# A minibinder against a Rotaria ADP-ribosyltransferase

The target was an NAD(+) ADP-ribosyltransferase from Rotaria, possibly just one domain of the protein. The binding site ran from the face of a helix into a long stretch of loops with several tyrosines and polar residues.

Target sequence: MLGNVHVYCENNHVFDCMLNQTNVENNNNKFYLMQLLKGNDCKKYYVWLRWGRVGYNEQNNLEHFGCDLDEAKRFFCQKFSDKTKNDFYYRHTFTKYPGKYDYVQLDYNPSNECTFQDGLLS

Starting binder, 87 residues: SLDRLEFSFEEVLAIAREFFPELGIDPAAVREPLERALEQQGRALSRPAIAQILFQVVRGRGRLSDRERRELIDAAAERLFERRLAQ

Co-folded model of the target and the binder:
């Protein structure tokens, strides 16, 4: 069980995002949640993924990166790009593409600060 | 608080070719992301919006690391704005 972790942030980027894809014709509402997690007292990095249809059981995956922050960031950013065709660092100028996920902009303040929190594995 | 400027297709294509010459940038690769950004964000685009367009043009191409690619994209977007604002 993964405990004592928090969402990684640097330079005002919080590596936590919610993606959503809605297809009205199929009454389909899918989500894809992504978090880059760092150990509270250690240099261990993880990417936590949760996805599914809204209202149904979800799937998840925890990717381990050991101490390799660069690889964890690369994986997180590649997933964001694969799902959206957008770059994570420029997500507030997001461009929606057909057949790709939308980026759900949560309650945004001018600066997103790191929030200390423990992660939970299923 | 970033300037927003209108850029022609030719201006965006030229900066993409200048900063990524070894990729042989195809005009078609620039047109779609630019048109999509204009449709969704309006005719005046910010520097981060230009960077996002350039990312779409070069994503998955070349042998640069993700960090190096992002640095070049940032530089290209900055250069494009600097040229226009200097006119």
């Amino acid at each position: 069980m993964l405990g004592n972790v928090h969402v990684y942030c640097e330079n005002n980027h919080v590596f936590d995002c919610m993606l959503n894809q809605t297809n009205v014709e199929n009454n389909n509402n899918k989500f894809y949640l992504m978090q880059l997690l760092k150990g509270n007292d250690c240099k261990k990095y993880y990417v936590w993924l949760r996805w599914g249809r809204v209202g149904y059981n979800e799937q998840n995956n925890l990717e381990h990166f050991g101490c390799d922050l660069d690889e964890a960031k690369r994986f997180f950013c590649q997933k964001f790009s694969d799902k959206t065709k957008n770059d994570f660092y420029y997500r507030h100028t997001f461009t929606k593409y057909p057949g790709k996920y939308d980026y759900v902009q949560l309650d945004y303040n001018p600066s997103n600060e790191c929030t200390f929190q423990d992660g939970l594995l299923s | 608080s970033l300037d927003r400027l209108e850029f022609s297709f030719e201006e965006v294509l030229a900066i993409a070719r200048e900063f990524f010459p070894e990729l042989g940038i195809d005009p078609a690769a620039v047109r779609e992301p630019l048109e999509r950004a204009l449709e969704q964000q309006g005719r005046a685009l910010s520097r981060p919006a230009i960077a996002q367009i350039l990312f779409q043009v070069v994503r998955g191409r070349g042998r640069l690391s993700d960090r190096e690619r992002r640095e070049l994209i940032d530089a290209a977007a900055e250069r494009l704005f600097e040229r226009r604002l200097a006119q």

The starting binder met the site in three places. Its helix 2 lay against target residues Thr93 to Pro98, its helix 3 and the following loop reached across Ser81 to Tyr97, and its helix 4 touched the target's Arg74, Tyr89 and Tyr90.

All structures and binding changes here were computed, with nothing measured in a laboratory. Each mutant was built from and compared with the incumbent, the best design up to that point.

## Helix 2 and the target's Thr93–Pro98 loop

The first mutant, with histidine in place of the binder's Arg36, ranked worse. Arginine had rested against the target's Thr95, Tyr97 and Pro98. The shorter histidine may have been unable to span them, although the mutant could not be placed reliably on the target.

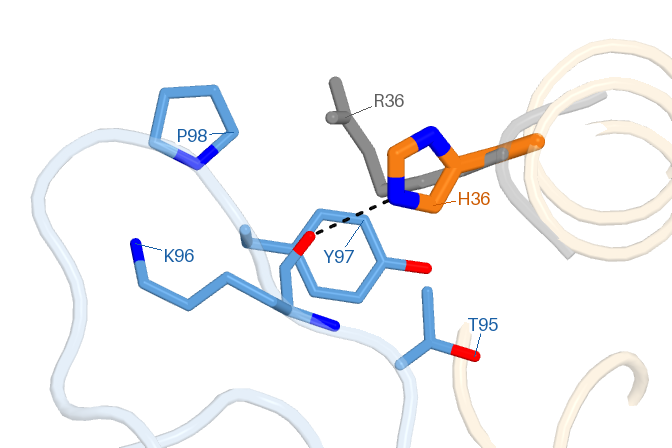
Histidine in place of Arg36 near target Thr95, Tyr97 and Pro98, with the old side chain gray, the new one orange and target residues blue. Only one of the repeated predictions is pictured each time, with dashes for its possible hydrogen bonds; the text follows the consensus of the predictions, so the two can differ.

With alanine in place of the binder's Gln40, computed binding fell sharply. Glutamine had lain against the target's Thr95 and Lys96 and hydrogen-bonded to the Lys96 backbone. Alanine's methyl group cannot make that bond, but no trustworthy complex emerged to show whether this was the cause.

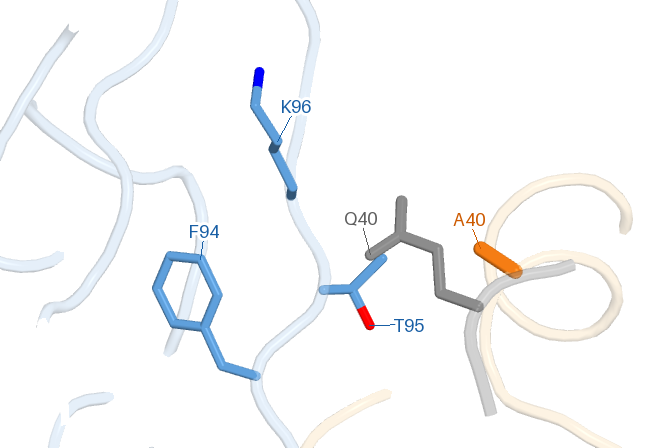
Alanine in place of Gln40, overlaid on the earlier pose beside target Phe94, Thr95 and Lys96.

Valine in place of the binder's Glu32 was computed to be unfavorable. Glutamate had made no lasting contact with the target and the mutant's position was uncertain, so contacts offered no explanation.

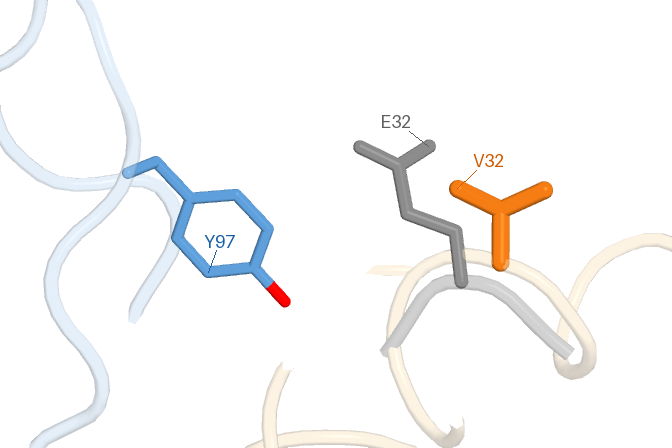
Valine in place of Glu32, overlaid on the earlier pose near target Tyr97.

Serine in place of the binder's Arg36 weakened predicted binding. Like histidine, it left the binding geometry unresolved. Both results suggested that arginine's length or charge helped it lie along the target's Tyr97 and Pro98.

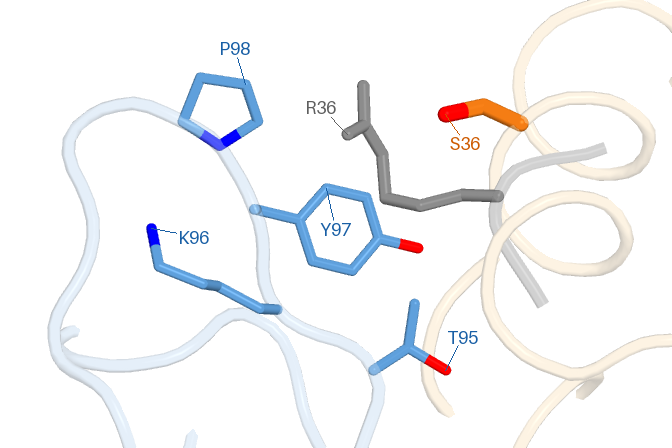
Serine in place of Arg36, overlaid on the earlier pose beside target Thr95, Tyr97 and Pro98.

A mutant combining arginine in place of the binder's Gln40, asparagine in place of Ser46 and lysine in place of Arg70 ranked worse. The original residues had, respectively, engaged the target's Thr95 and Lys96, grazed Thr93 and leaned on Tyr89. With no dependable structure, no single substitution could be blamed.

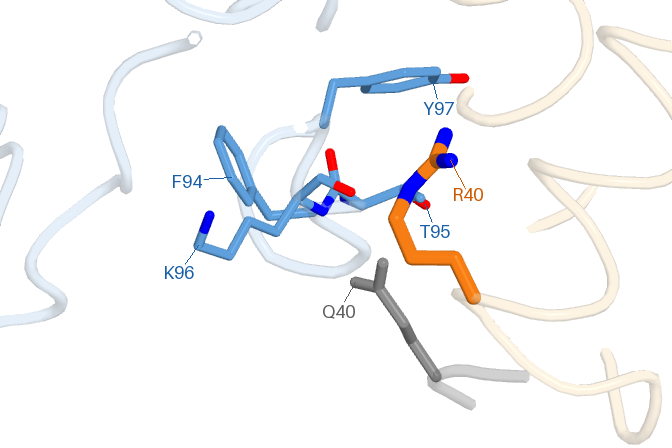
Arginine in place of Gln40, overlaid on the earlier pose beside target Phe94 to Tyr97.

Computed binding went up with histidine in place of the binder's Gln41. Glutamine had hydrogen-bonded to the target's Thr95 and the backbone of Thr93. Histidine kept the Thr95 bond, packed against Thr93 and bonded to the backbone of Phe94, while the binder's Arg36 lost touch with Thr95. A ring offering both a flat surface and polar nitrogens probably suited this exposed backbone. This mutant became the incumbent.

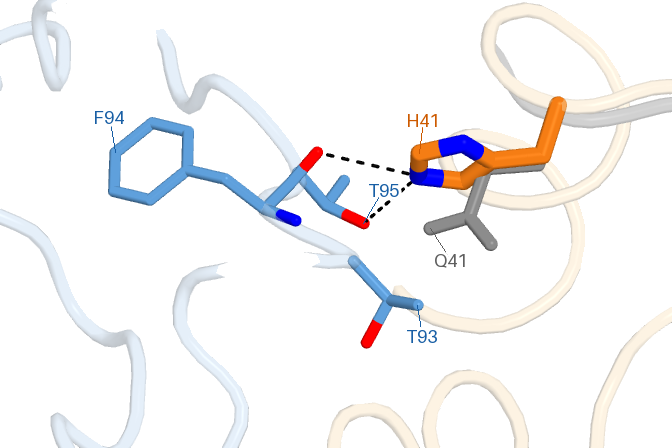
Histidine in place of Gln41, beside target Thr93, Phe94 and Thr95.

## The binder's loops and the Ser81–Tyr90 surface

Tyrosine in place of the binder's Arg59 was predicted to be tolerated, ranking about level with the incumbent. Arginine had bonded to the target's Ser81 backbone and rested on Lys85, whereas tyrosine lay against Ser81 and hydrogen-bonded to Asp82. The exchange appeared even, and the incumbent stayed.

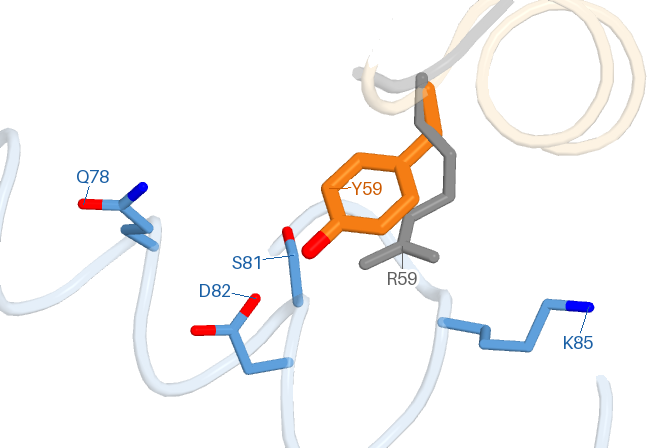
Tyrosine in place of Arg59, near target Ser81, Asp82 and Lys85.

Together, serine in place of the binder's Pro48, lysine in place of Arg59 and glutamine in place of Asp66 were predicted to be very damaging. Pro48 had touched the target's Thr93 and bonded to it through its own backbone, Arg59 had held Ser81 and Lys85, and Asp66 had brushed Arg74. Losing proline's rigidity might have loosened the start of helix 3, but the complex was uncertain and the three effects were inseparable.

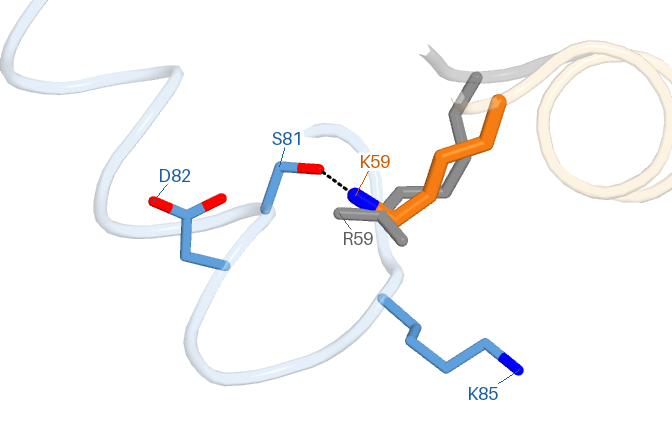
Lysine in place of Arg59, near target Ser81, Asp82 and Lys85.

Serine in place of the binder's Ala37 left computed binding essentially unchanged. Both small side chains only skimmed the target's Thr95, although the binder's Arg36 regained its contact there. The substitution was not kept at this point.

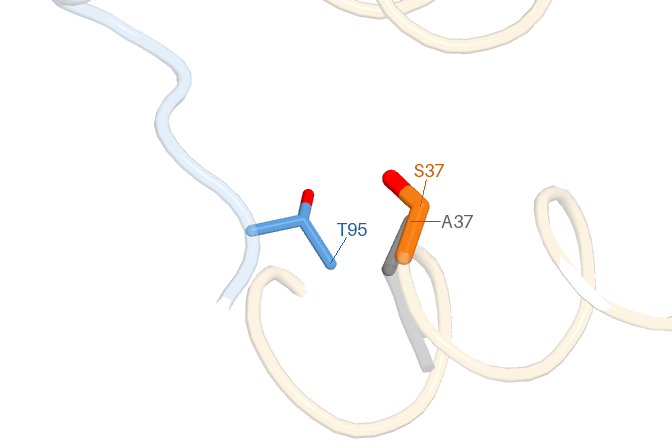
Serine in place of Ala37, next to target Thr95.

Glutamate in place of the binder's Ser46, tyrosine in place of Phe55 and glycine in place of Asp74 gave a mutant that ranked far worse. Ser46 had been marginal, but Phe55 had covered the target's Ser81 and Lys85 to Asp87, and Asp74 had hydrogen-bonded to Tyr90. Glycine cannot make that side-chain bond and tends to destabilize helices. Still, no clear binding mode remained to tell the causes apart.

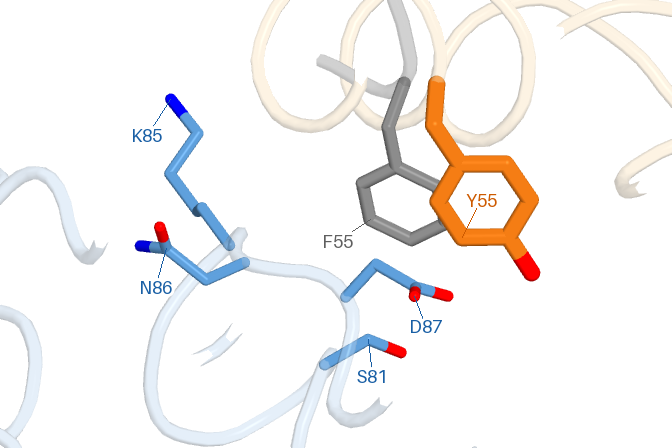
Tyrosine in place of Phe55, overlaid on the earlier pose beside target Ser81, Asn86 and Asp87.

Predicted binding was much weaker with phenylalanine in place of the binder's Leu23. This loop residue had no persistent target contact, and the mutant found no convincing position. The larger ring may have disturbed the binder's own fold, but the contacts did not explain the loss.

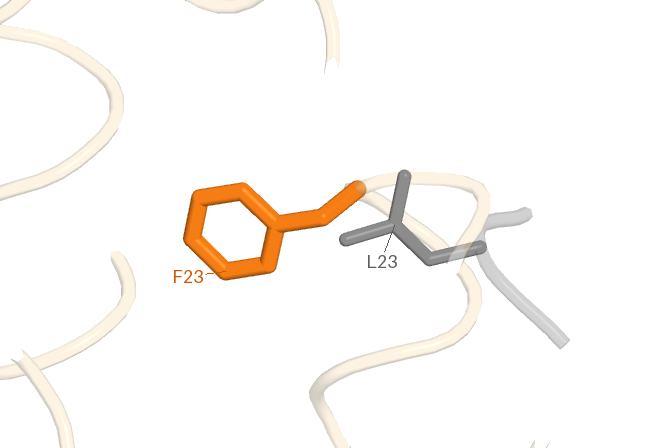
Phenylalanine in place of Leu23, overlaid on the earlier pose, with no target residue close enough to draw.

The combination of tyrosine in place of the binder's Leu34, serine in place of Ala37 and tyrosine in place of Arg59 ranked better. Tyr59 again traded arginine's contacts for packing on the target's Ser81 and a bond to Asp82. Ser37 still skimmed Thr95, and the binder's Arg36 returned to that threonine. Position 34 made no regular target contact before or after. Ser37 and Tyr59 had each been neutral alone, so the gain could have come from Tyr34 acting indirectly or from the combination. All three entered the new incumbent.

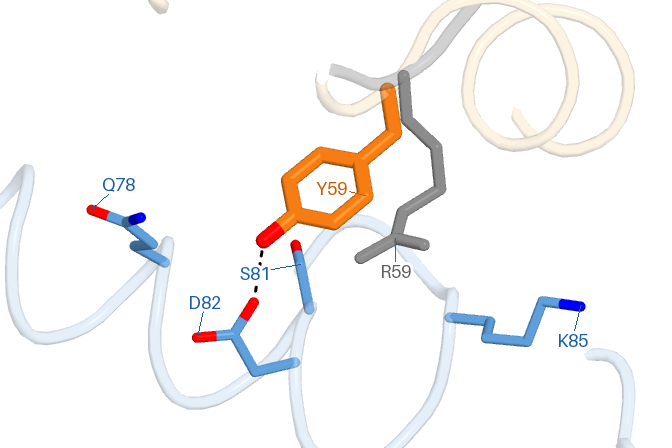
Tyrosine in place of Arg59 in the triple mutant, near target Ser81, Asp82 and Lys85.

## Helix 3 across the middle of the site

Computed binding dropped steeply with phenylalanine in place of the binder's Gln52, tyrosine in place of Gln56 and phenylalanine in place of Ile73. Gln52 had hydrogen-bonded to the target's Asn86 and the backbones of Asp87 and Tyr90. Gln56 had packed against Lys85 and Tyr97, and Ile73 against Tyr90. Phenylalanine cannot replace an amide's bonds, and the rings may have crowded the site, but the unresolved complex singled out none of them.

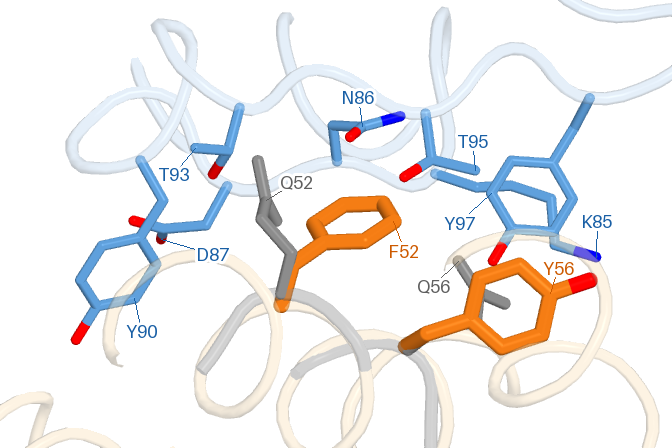
Phenylalanine in place of Gln52 and tyrosine in place of Gln56, overlaid on the earlier pose among target Lys85, Asn86, Asp87, Tyr90 and Tyr97.

On its own, tyrosine in place of the binder's Phe55 was computed to be unfavorable. Phenylalanine had covered the target's Ser81, Asn86 and Asp87. Tyrosine hydrogen-bonded to Ser81 and packed against Lys85, Asn86 and Asp87, but the binder's Tyr59 lost its bond to Asp82. The added hydroxyl seemed to cost more than it contributed.

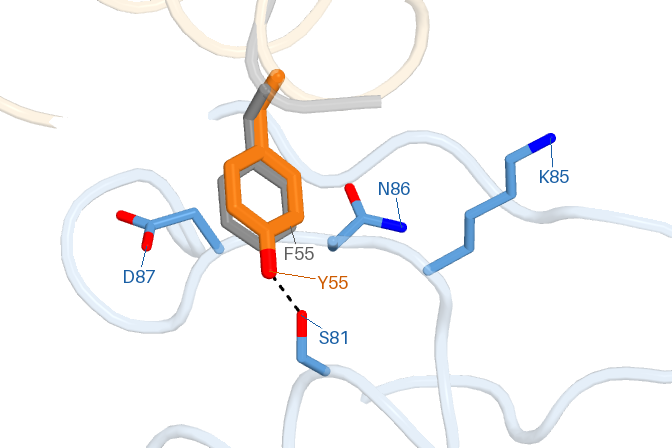
Tyrosine in place of Phe55, beside target Ser81, Lys85, Asn86 and Asp87.

Lysine in place of the binder's Phe55 ranked far worse. It formed a salt bridge with the target's Asp87 but gave up the ring's contacts with Ser81 and Asn86. Elsewhere, the binder's Ile73 left Tyr90 and its Pro48 met His92. With the tyrosine result, this implied that broad nonpolar coverage mattered more here than a new polar interaction.

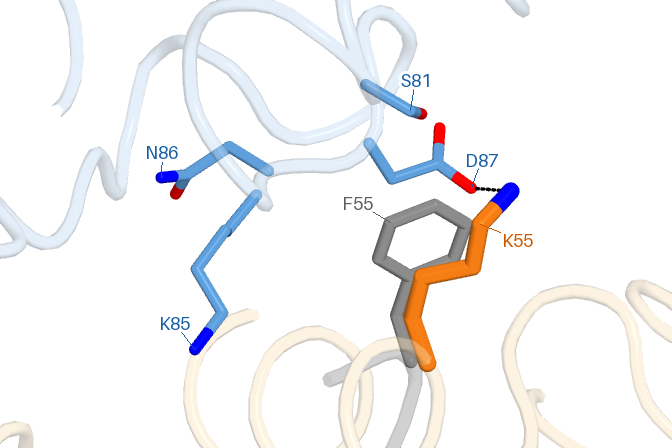
Lysine in place of Phe55, beside target Ser81, Asn86 and Asp87.

## Around the target's Thr95, Tyr97 and Tyr90

Alanine in place of the binder's Gln40, now tested on the current incumbent, made predicted binding much stronger. Alanine only grazed the target's Phe94 and Thr95, and glutamine's bond to the Lys96 backbone passed to the binder's Arg36. The binder's His41 gained a bond to the Thr93 backbone, and Gln56 took over from it as a partner of Thr95. The binder's Asp74 lost its packing against Tyr90.

The smaller side chain may have let its neighbors settle closer to the target loop. Yet the same substitution had ranked far worse in the starting binder, so the benefit apparently depended on one or more of Tyr34, Ser37, His41 and Tyr59. This mutant became the incumbent.

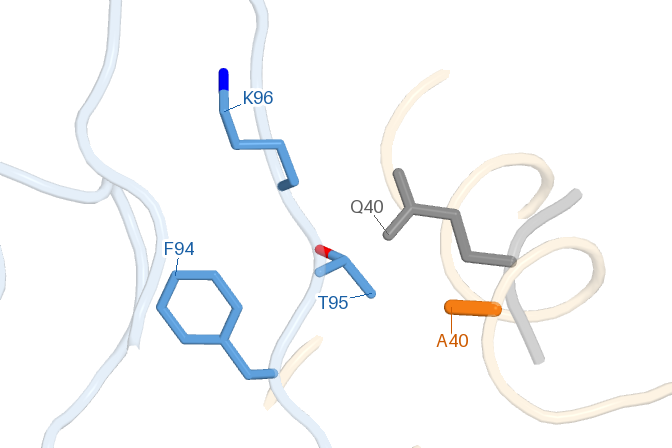
Alanine in place of Gln40, beside target Phe94, Thr95 and Lys96.

Lysine in place of the binder's Pro33 was predicted to be strongly damaging. Lysine packed against the target's Tyr97, which proline had scarcely reached, but the binder's Glu32 and Arg36 both lost that ring, and Arg36 lost its bond to the Lys96 backbone. The long side chain probably displaced more useful neighbors. New contacts from the binder's His41 and Gln56 to Thr95, and from Phe55 to Lys85, did not compensate.

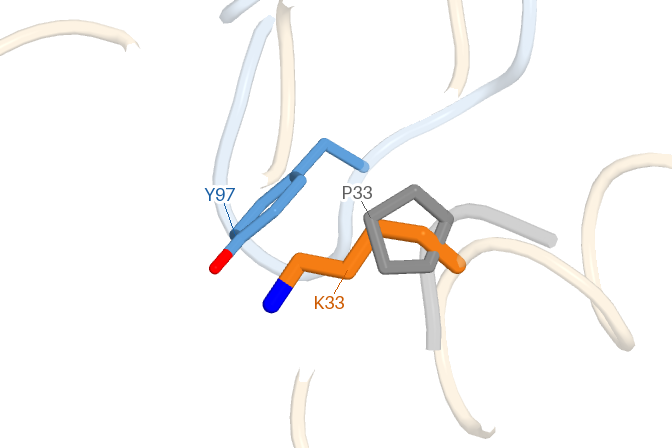
Lysine in place of Pro33, next to target Tyr97.

With tyrosine in place of the binder's Gln52, computed binding went down markedly. Glutamine had nestled among the target's Asn86, Asp87, Tyr90 and Thr93, hydrogen-bonding to Asn86 and to the backbone. No reliable complex was obtained, but a bulky ring was unlikely to reproduce the amide's fit. The earlier mutant carrying phenylalanine here was consistent with that reading.

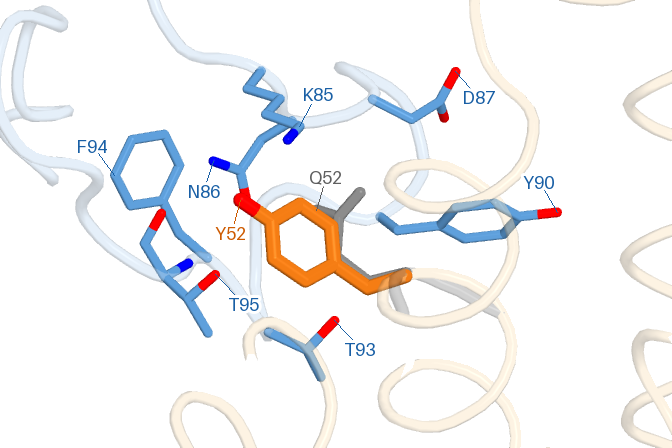
Tyrosine in place of Gln52, overlaid on the earlier pose among target Asn86, Asp87, Tyr90 and Thr93.

Leucine in place of the binder's Ala51 ranked far worse. Both residues packed against the target's Tyr90, but with leucine the binder's Gln56 lost its bonds to Asn86 and Thr95, and Glu32 left Tyr97. Gains by the binder's His41 at Thr95, Pro48 at Thr93 and Phe55 at Lys85 did not offset this. The extra bulk may have shifted helix 3 on the site.

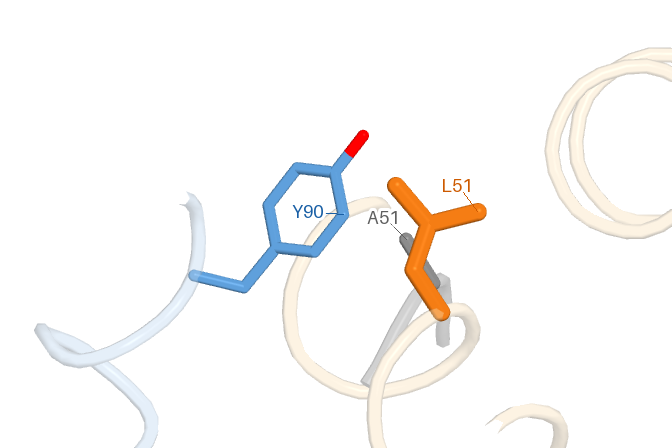
Leucine in place of Ala51, against target Tyr90.

## The interface as a whole

The best design carried Tyr34, Ser37, Ala40, His41 and Tyr59. It ranked far better than the start, and its interface was predicted with confidence.

Final binder: SLDRLEFSFEEVLAIAREFFPELGIDPAAVREPYERSLEAHGRALSRPAIAQILFQVVYGRGRLSDRERRELIDAAAERLFERRLAQ

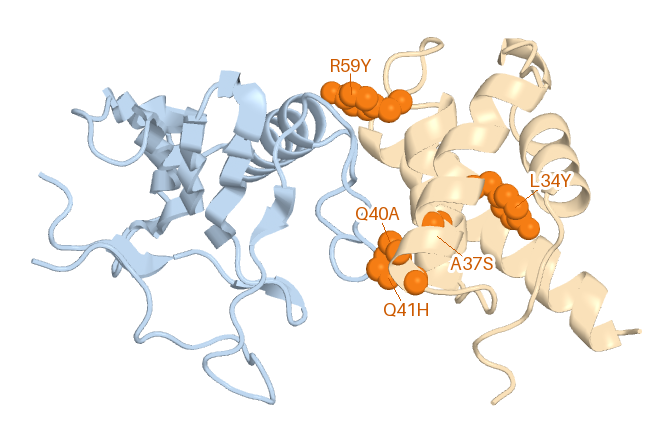
The final complex, with the target pale blue, the binder pale orange and the side chains that differ from the start as orange spheres.

The predictions favored a binder that supplied hydrogen bonds to the target's exposed loop backbone. On helix 3, that meant glutamine at 52 for the target's Asn86, Asp87 and Tyr90, accompanied by Gln56 reaching Lys85, Asn86, Thr95 and Tyr97. A plain aromatic ring was preferred at binder position 55 and a small side chain at 51. Position 59 accepted arginine or tyrosine.

On helix 2, the predictions favored a long arginine at 36 along the target's Lys96 to Pro98, and histidine at 41 against Thr93 and Phe94. Alanine at 40 was favored only once the other substitutions were present. The binder's Pro48 and Ala49 met the target's Thr93, and its Arg70, Ile73 and Asp74 met Tyr89 and Tyr90, though none was tested alone.

The substitutions to avoid, by these predictions, were bulky residues at binder positions 33, 51 and 52, shorter ones at 36, and a hydroxyl or positive charge at 55. Leu23 and Glu32 were also best retained, although neither had a steady target contact when it was tested.